A nanobody against a PqqD family protein from Solimonas

The starting design was a nanobody of 124 residues, modelled with its three binding loops against a PqqD family protein from Solimonas. All structures were computed, and each effect came from comparing predicted interfaces, with nothing measured. Numbering runs sequentially along each chain and follows no antibody scheme.

Target sequence: MNASPQTPAFKASLAKGVTLTRIEGKSVLFSTRTGESYGLNDIGAEMLAKLFAADSLQAAKQIGAEYNAPEAEIHQDLAELVGELAGLKLVEVRK

Starting design: QVQLQESGGGLVQAGGSLRLSCAASGRTYRINLIGWFRQAPGKEREFVATVNWRDGSTVYADFVKGRFTLSRDNAKNMVYLQMNSLKPEDTAVYYCGALTRFIITDEGYYYDYWGQGTQVTVSS

In CDR1, the binder's Arg27, Tyr29 and Arg30 gathered around Asp77 on a target helix. In CDR2, Arg54 paired with the target's Glu46. CDR3 ran alongside the target's Gly39 and Asn41, bonding backbone to backbone, while its Phe102 and Ile103 lay against neighbouring helices.

The first trial made the change Tyr29Gln in CDR1, and predicted binding deteriorated. The tyrosine had rested against the target's Ile43, Tyr67 and Ile74 and hydrogen-bonded to Asp77. Glutamine can also donate a hydrogen bond but has no ring to cover nonpolar surface. The variant could not be placed reliably, so its contacts were unknown.

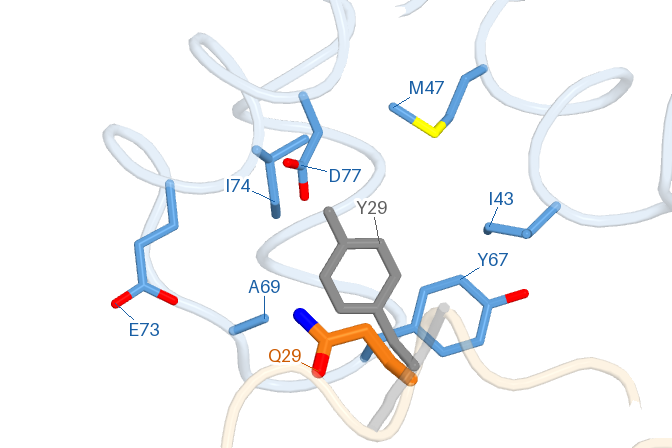
Tyr29Gln laid onto the earlier pose near target Ile43, Tyr67 and Asp77, with the old side chain gray, the new one orange and target residues blue. Each close-up shows one of several predicted models, with close polar atoms joined by dashes; a bond that most other predictions lack is treated as absent in the text.

Trial 2 combined Thr100Asp, Phe102Ser and Ile104Asp in CDR3. Set against the running best, its predicted affinity came out behind. Thr100 had only grazed the target's Asn41, but Phe102 had nestled among Ile43, Gly44, Met47, Asp77 and Leu81, and Ile104 had covered Gly39 and Asn41. No dependable pose emerged. Losing nonpolar bulk and adding negative charge near an acidic surface were both plausible causes.

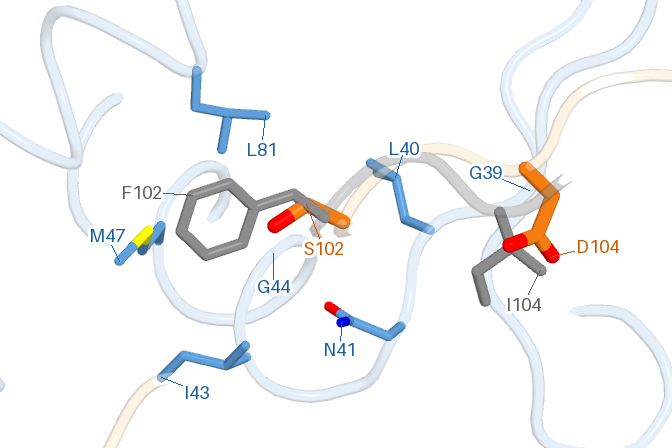
Phe102Ser and Ile104Asp near target Gly39, Asn41, Met47 and Leu81.

Trial 3 built Asn32Arg, Arg101Thr and Ile103Leu into the running best, giving a weaker predicted binder. Asn32 had touched the target's Asn41, the backbone of Arg101 had bonded to that same residue, and Ile103 had met Tyr38, Glu84 and Leu85. A long arginine might have crowded Asn41, but the pose was uncertain and no single change could be blamed.

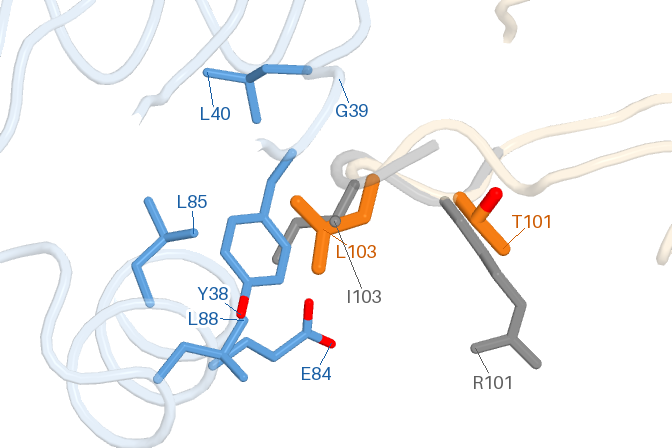
Ile103Leu and Arg101Thr near target Tyr38, Glu84 and Leu85.

In trial 4, Phe102Val loosened the modelled grip on the target. Valine kept the position nonpolar, yet the complex no longer settled into a credible arrangement. A short, branched side chain probably could not reach across the patch around the target's Met47 and Leu81 as the phenyl ring had.

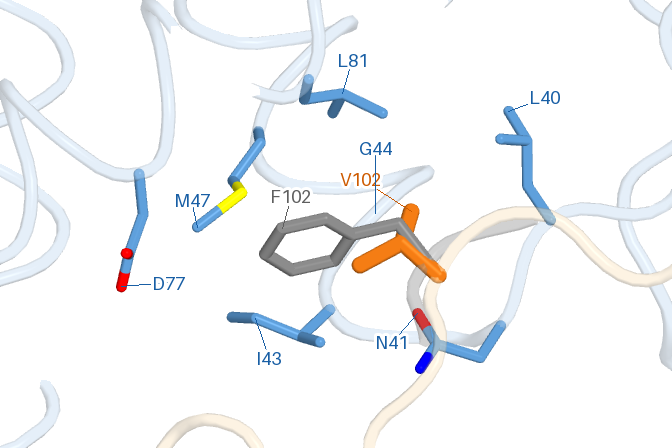
Phe102Val near target Ile43, Met47 and Leu81.

Trial 5 tested Tyr29Asn, and the prediction was a loss of affinity. Its placement, too, was unresolved. Asparagine is shorter than glutamine and seemed ill suited either to covering the target's Ile43 and Ile74 or to reaching Asp77.

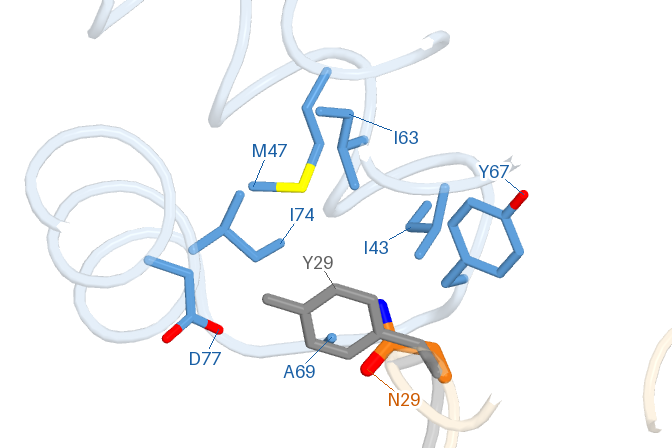
Tyr29Asn laid onto the earlier pose near target Ile43, Ile74 and Asp77.

With Arg30Ser in trial 6, binding was again predicted to deteriorate. This CDR1 arginine had formed salt bridges with the target's Asp77 and Glu80. Serine has neither the charge nor the length to do so, which probably explained the result, although no trustworthy pose was available to confirm it.

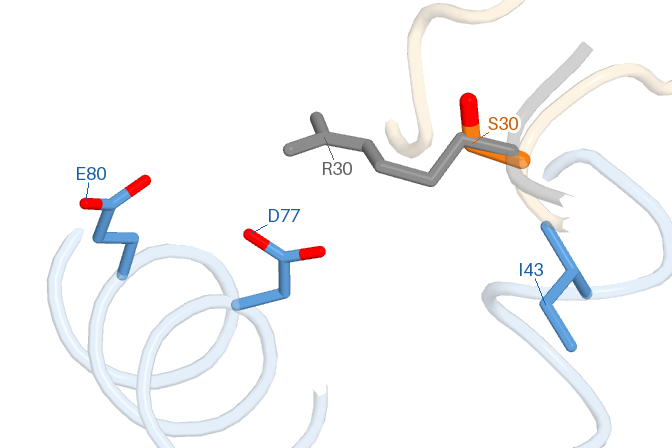
Arg30Ser near target Asp77 and Glu80.

The Tyr29Ser variant of trial 7 came out behind the running best in computed affinity. It also lacked a reliable pose. Serine retained a hydroxyl, but without the ring that had carried the tyrosine's hydroxyl out to the target's Asp77 and lain against Tyr67 and Ile74.

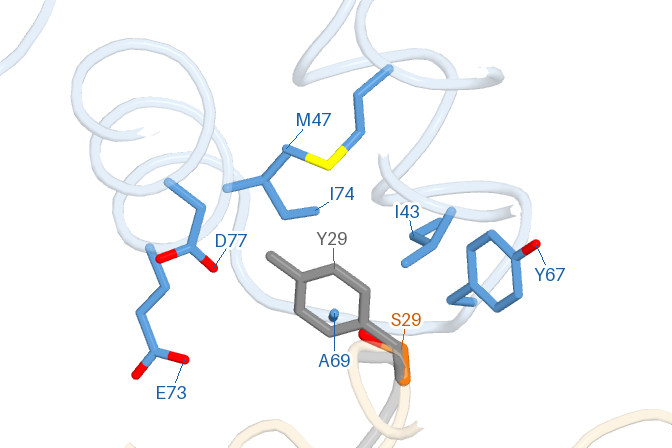
Tyr29Ser laid onto the earlier pose near target Tyr67, Ile74 and Asp77.

Trial 8 introduced Ile103Leu alone, and the predicted binder was neither appreciably stronger nor weaker. Leucine kept contact with the target's Glu84 and Leu85 but left Tyr38. Elsewhere, the binder's Tyr29 reached the target's Ile63, and Arg30 lost its salt bridge to Glu80. The isomers seemed interchangeable, which suggested that the loss in trial 3 had involved the other changes. The starting design remained the running best.

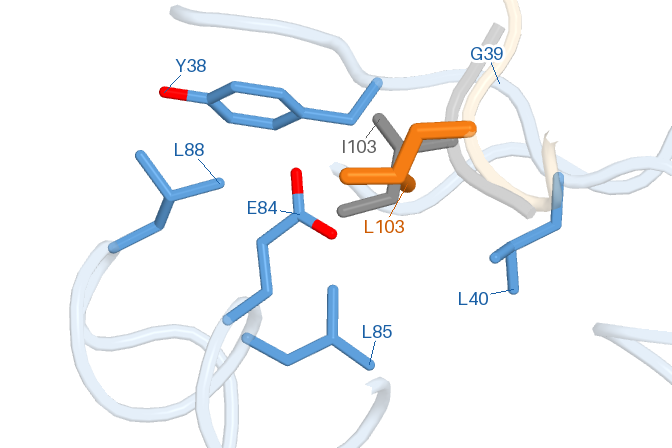
Ile103Leu near target Tyr38, Glu84 and Leu85.

Tyr29Arg, in trial 9, loosened the predicted grip. Arginine might in principle have paired with the target's Asp77, but no convincing complex formed. With glutamine, asparagine and serine also faring poorly, the likeliest reading was that this site needed the broad, nonpolar face of a ring.

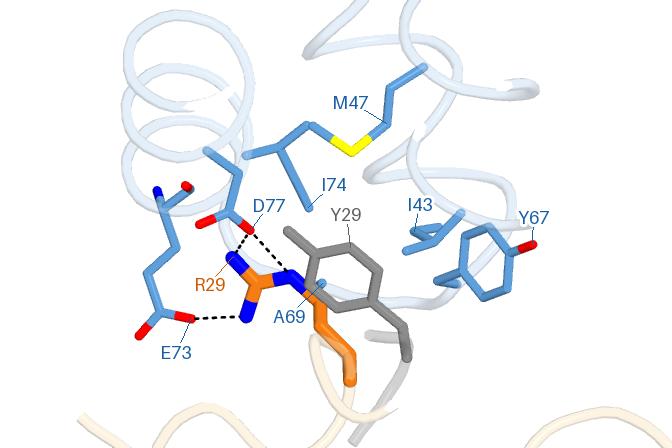
Tyr29Arg near target Tyr67, Ile74 and Asp77.

Trial 10 made Leu99Asn at the base of CDR3, with a predicted gain of affinity. Neither residue touched the target consistently, so the contacts did not explain the gain; an effect on the loop's shape was one possibility. This variant became the running best.

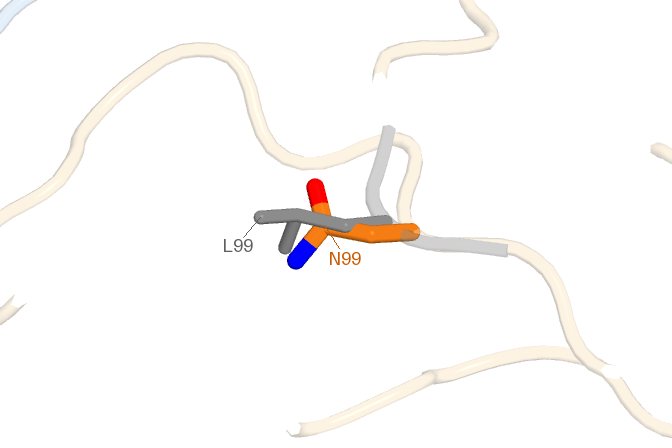
Leu99Asn, with no target residue close enough to be drawn.

Trial 11 added Arg30Tyr, Arg101Glu and Ile103Val, and predicted binding deteriorated sharply. Arg30 had paired with the target's Asp77 and Glu80, Arg101 had bonded to Asn41 through its backbone, and Ile103 had leaned on Tyr38 and Leu85. The variant had no firm pose. Together the changes shrank a nonpolar contact and made the binder considerably more negative, probably a poor match for this acidic face.

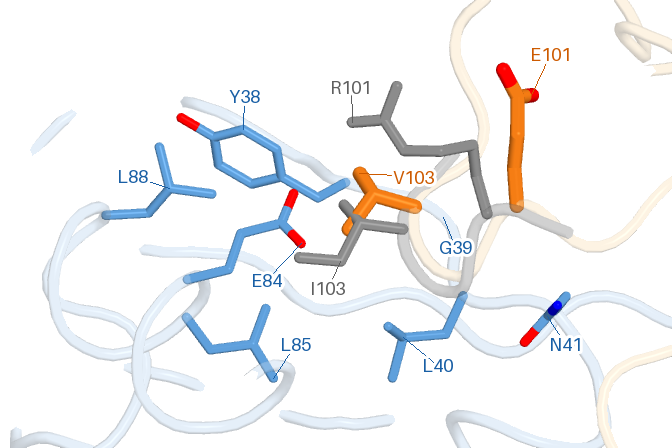
Ile103Val and Arg101Glu near target Tyr38, Asn41 and Leu85.

Trial 12 combined Asn52Arg in CDR2 with Arg101Gly and Ile104Ala in CDR3. Its predicted affinity came out ahead of the running best. Where Asn52 had made no lasting contact, Arg52 formed a salt bridge with the target's Asp42 and a hydrogen bond to the backbone of Gly25. Gly101 and Ala104 preserved the backbone bonds to the target's Asn41 and Gly39, respectively, although alanine covered less surface than isoleucine had.

The binder's Asn32 also gained hydrogen bonds to the backbone of the target's Asp42 and Ile43, and Asn99 now bonded to Asn41, while Tyr29 slipped off Ile43. Smaller CDR3 side chains may have allowed a closer fit, but the credit could not be divided. All three changes were carried forward.

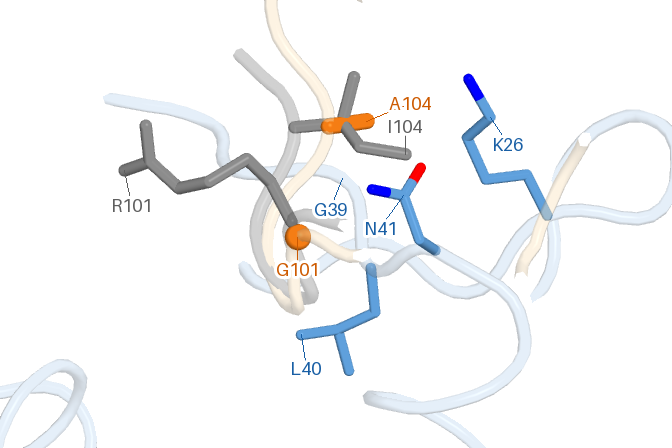
Ile104Ala and Arg101Gly near target Gly39, Leu40 and Asn41.

Trial 13 built Ile103Tyr into the new running best and yielded a stronger predicted binder. Isoleucine had by then touched only the target's Leu85. Tyrosine spread across Leu40, Leu81 and Leu85, hydrogen-bonded to Glu84 and made a backbone bond to Asn41. A ring with a polar tip apparently suited this leucine patch with its acidic rim. The binder's Tyr29 also reached the target's Ile63, while Arg30 lost Glu80 and Phe102 lost Gly44. The change was kept.

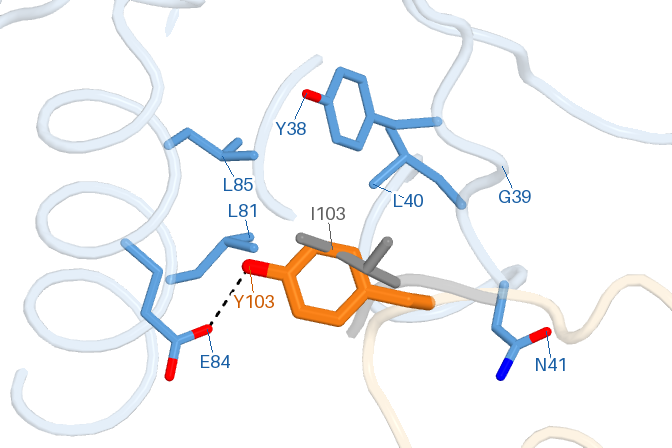
Ile103Tyr near target Leu40, Leu81, Glu84 and Leu85.

In trial 14, Arg27Lys, Trp53Ala and Thr58Ile together tightened the modelled grip. In CDR1, lysine kept the arginine's salt bridge to the target's Asp77 but gave up Glu73. In CDR2, Trp53 had merely brushed the target's Tyr67, and Ala53 made no regular contact; nor did either residue at position 58. The contacts offered no explanation for the gain. This variant became the running best.

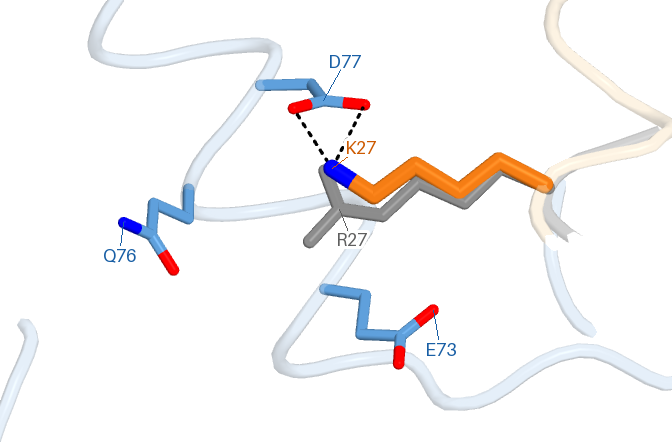
Arg27Lys near target Glu73, Gln76 and Asp77.

Trial 15 tested Tyr103Val, for which the predicted outcome was a loss of affinity. Valine touched only the target's Glu84, forfeiting the leucine patch and the hydrogen bonds. The binder's Tyr29 also withdrew from Met47 and Ile63, and Arg54 from Ile43. Salt bridges appeared from Arg30 to the target's Glu80 and from Arg54 to Asp42, but apparently did not compensate.

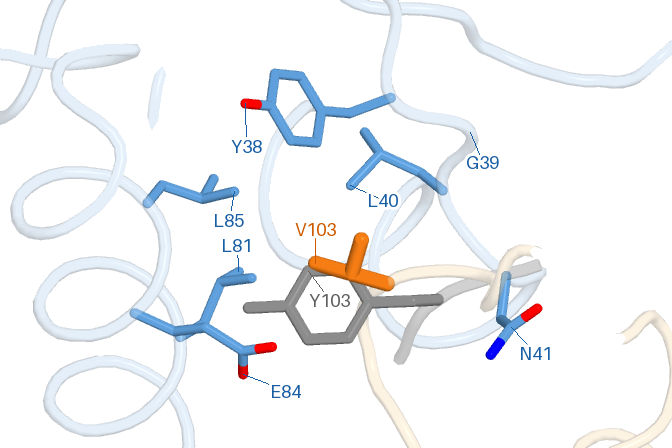
Tyr103Val near target Leu40, Leu81, Glu84 and Leu85.

With Asn32Ala, Phe102Leu and Tyr109Leu in trial 16, binding was predicted to deteriorate greatly. Alanine lacked the amide with which Asn32 had bonded to the target's backbone at Asp42 and Ile43. Leucine replaced the Phe102 ring that had lain against Met47, Asp77, Glu80 and Leu81, whereas Tyr109, farther along CDR3, had made no persistent contact. The first two changes were the natural suspects, but the pose was unreliable and their effects were inseparable.

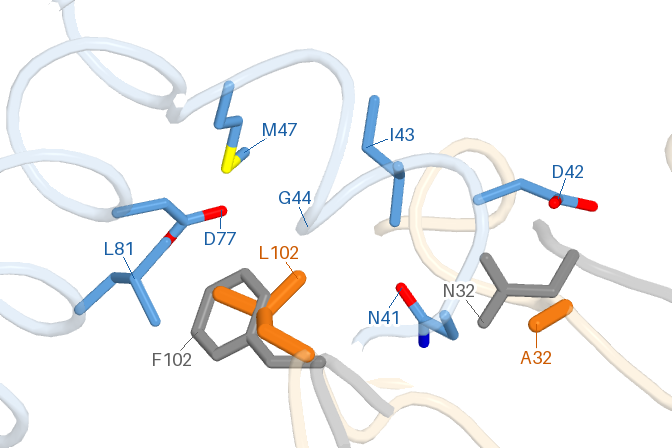
Phe102Leu and Asn32Ala near target Asn41, Asp42, Met47 and Leu81.

The Arg52Gln variant of trial 17 came out far behind the running best in predicted affinity. Glutamine scarcely reached the target's Asp42, the salt bridge and the bond to Gly25 disappeared, and the binder's Tyr103 lost contact with Leu85. Arginine had sat close to the target's like-charged Arg22, but its favorable contacts seemed to outweigh that repulsion. Made alone, this change supported the idea that Arg52 had contributed to the gain in trial 12.

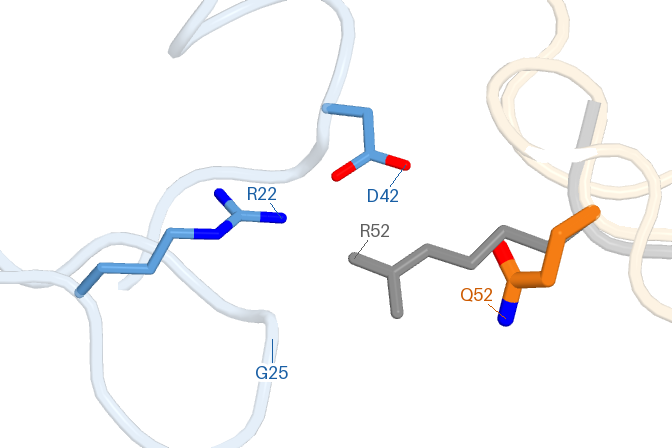
Arg52Gln near target Arg22, Gly25 and Asp42.

Trial 18 built Tyr103Ile from the running best, and the result was the weaker predicted binder. Isoleucine retained only the target's Leu85. As with valine, the binder's Arg30 and Arg54 gained salt bridges while Tyr29 and Arg54 lost nonpolar contacts. The repeated pattern suggested that Tyr103 influenced how the whole nanobody sat.

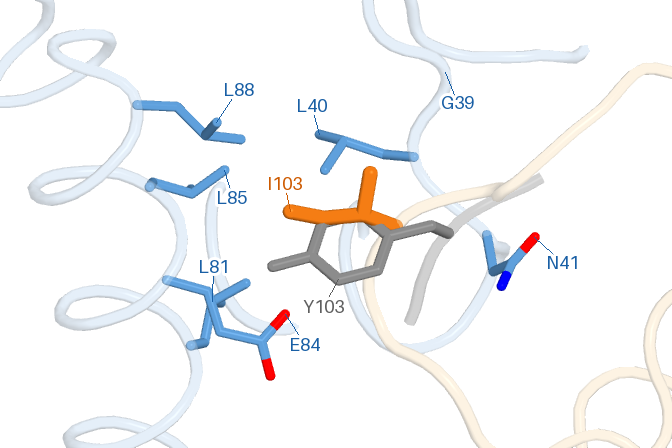
Tyr103Ile near target Leu40, Leu81, Glu84 and Leu85.

The best design overall was that of trial 14, carrying Arg27Lys, Asn52Arg, Trp53Ala, Thr58Ile, Leu99Asn, Arg101Gly, Ile103Tyr and Ile104Ala. Its interface was modelled with confidence, and its predicted binding was far better than that of the starting design.

Final design: QVQLQESGGGLVQAGGSLRLSCAASGKTYRINLIGWFRQAPGKEREFVATVRARDGSIVYADFVKGRFTLSRDNAKNMVYLQMNSLKPEDTAVYYCGANTGFYATDEGYYYDYWGQGTQVTVSS

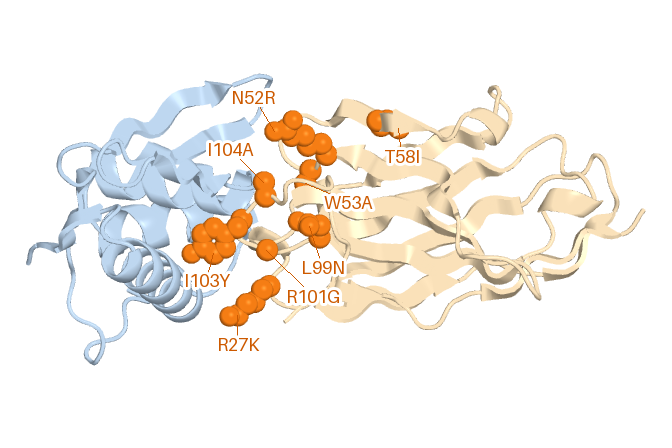
The final complex, with the target pale blue, the binder pale orange and side chains that differ from the start shown as orange spheres.

The predictions favored a binder with three aromatic anchors. Tyr29 covered the target's Met47, Ile63, Tyr67 and Ile74 while bonding to Asp77; Phe102 lay on Met47 and Leu81; and Tyr103 spanned Leu40, Leu81 and Leu85 while bonding to Glu84. Around them, the favored designs placed positive side chains against acids: Arg52 at the target's Asp42, Arg54 at Glu46, and Arg30 and Lys27 at Asp77. Glycine and alanine sufficed at binder positions 101 and 104, where the backbone bonded to the target's Asn41 and Gly39, and asparagines at 32 and 99 completed the hydrogen bonding around Asn41.

The predictions disfavored polar or charged replacements for Tyr29, smaller side chains at 102 and 103, and removal of the arginines at 30 and 52. Added negative charge also fared poorly, though it was tested only alongside other changes, and extra salt bridges did not appear to repay the loss of a well-seated ring.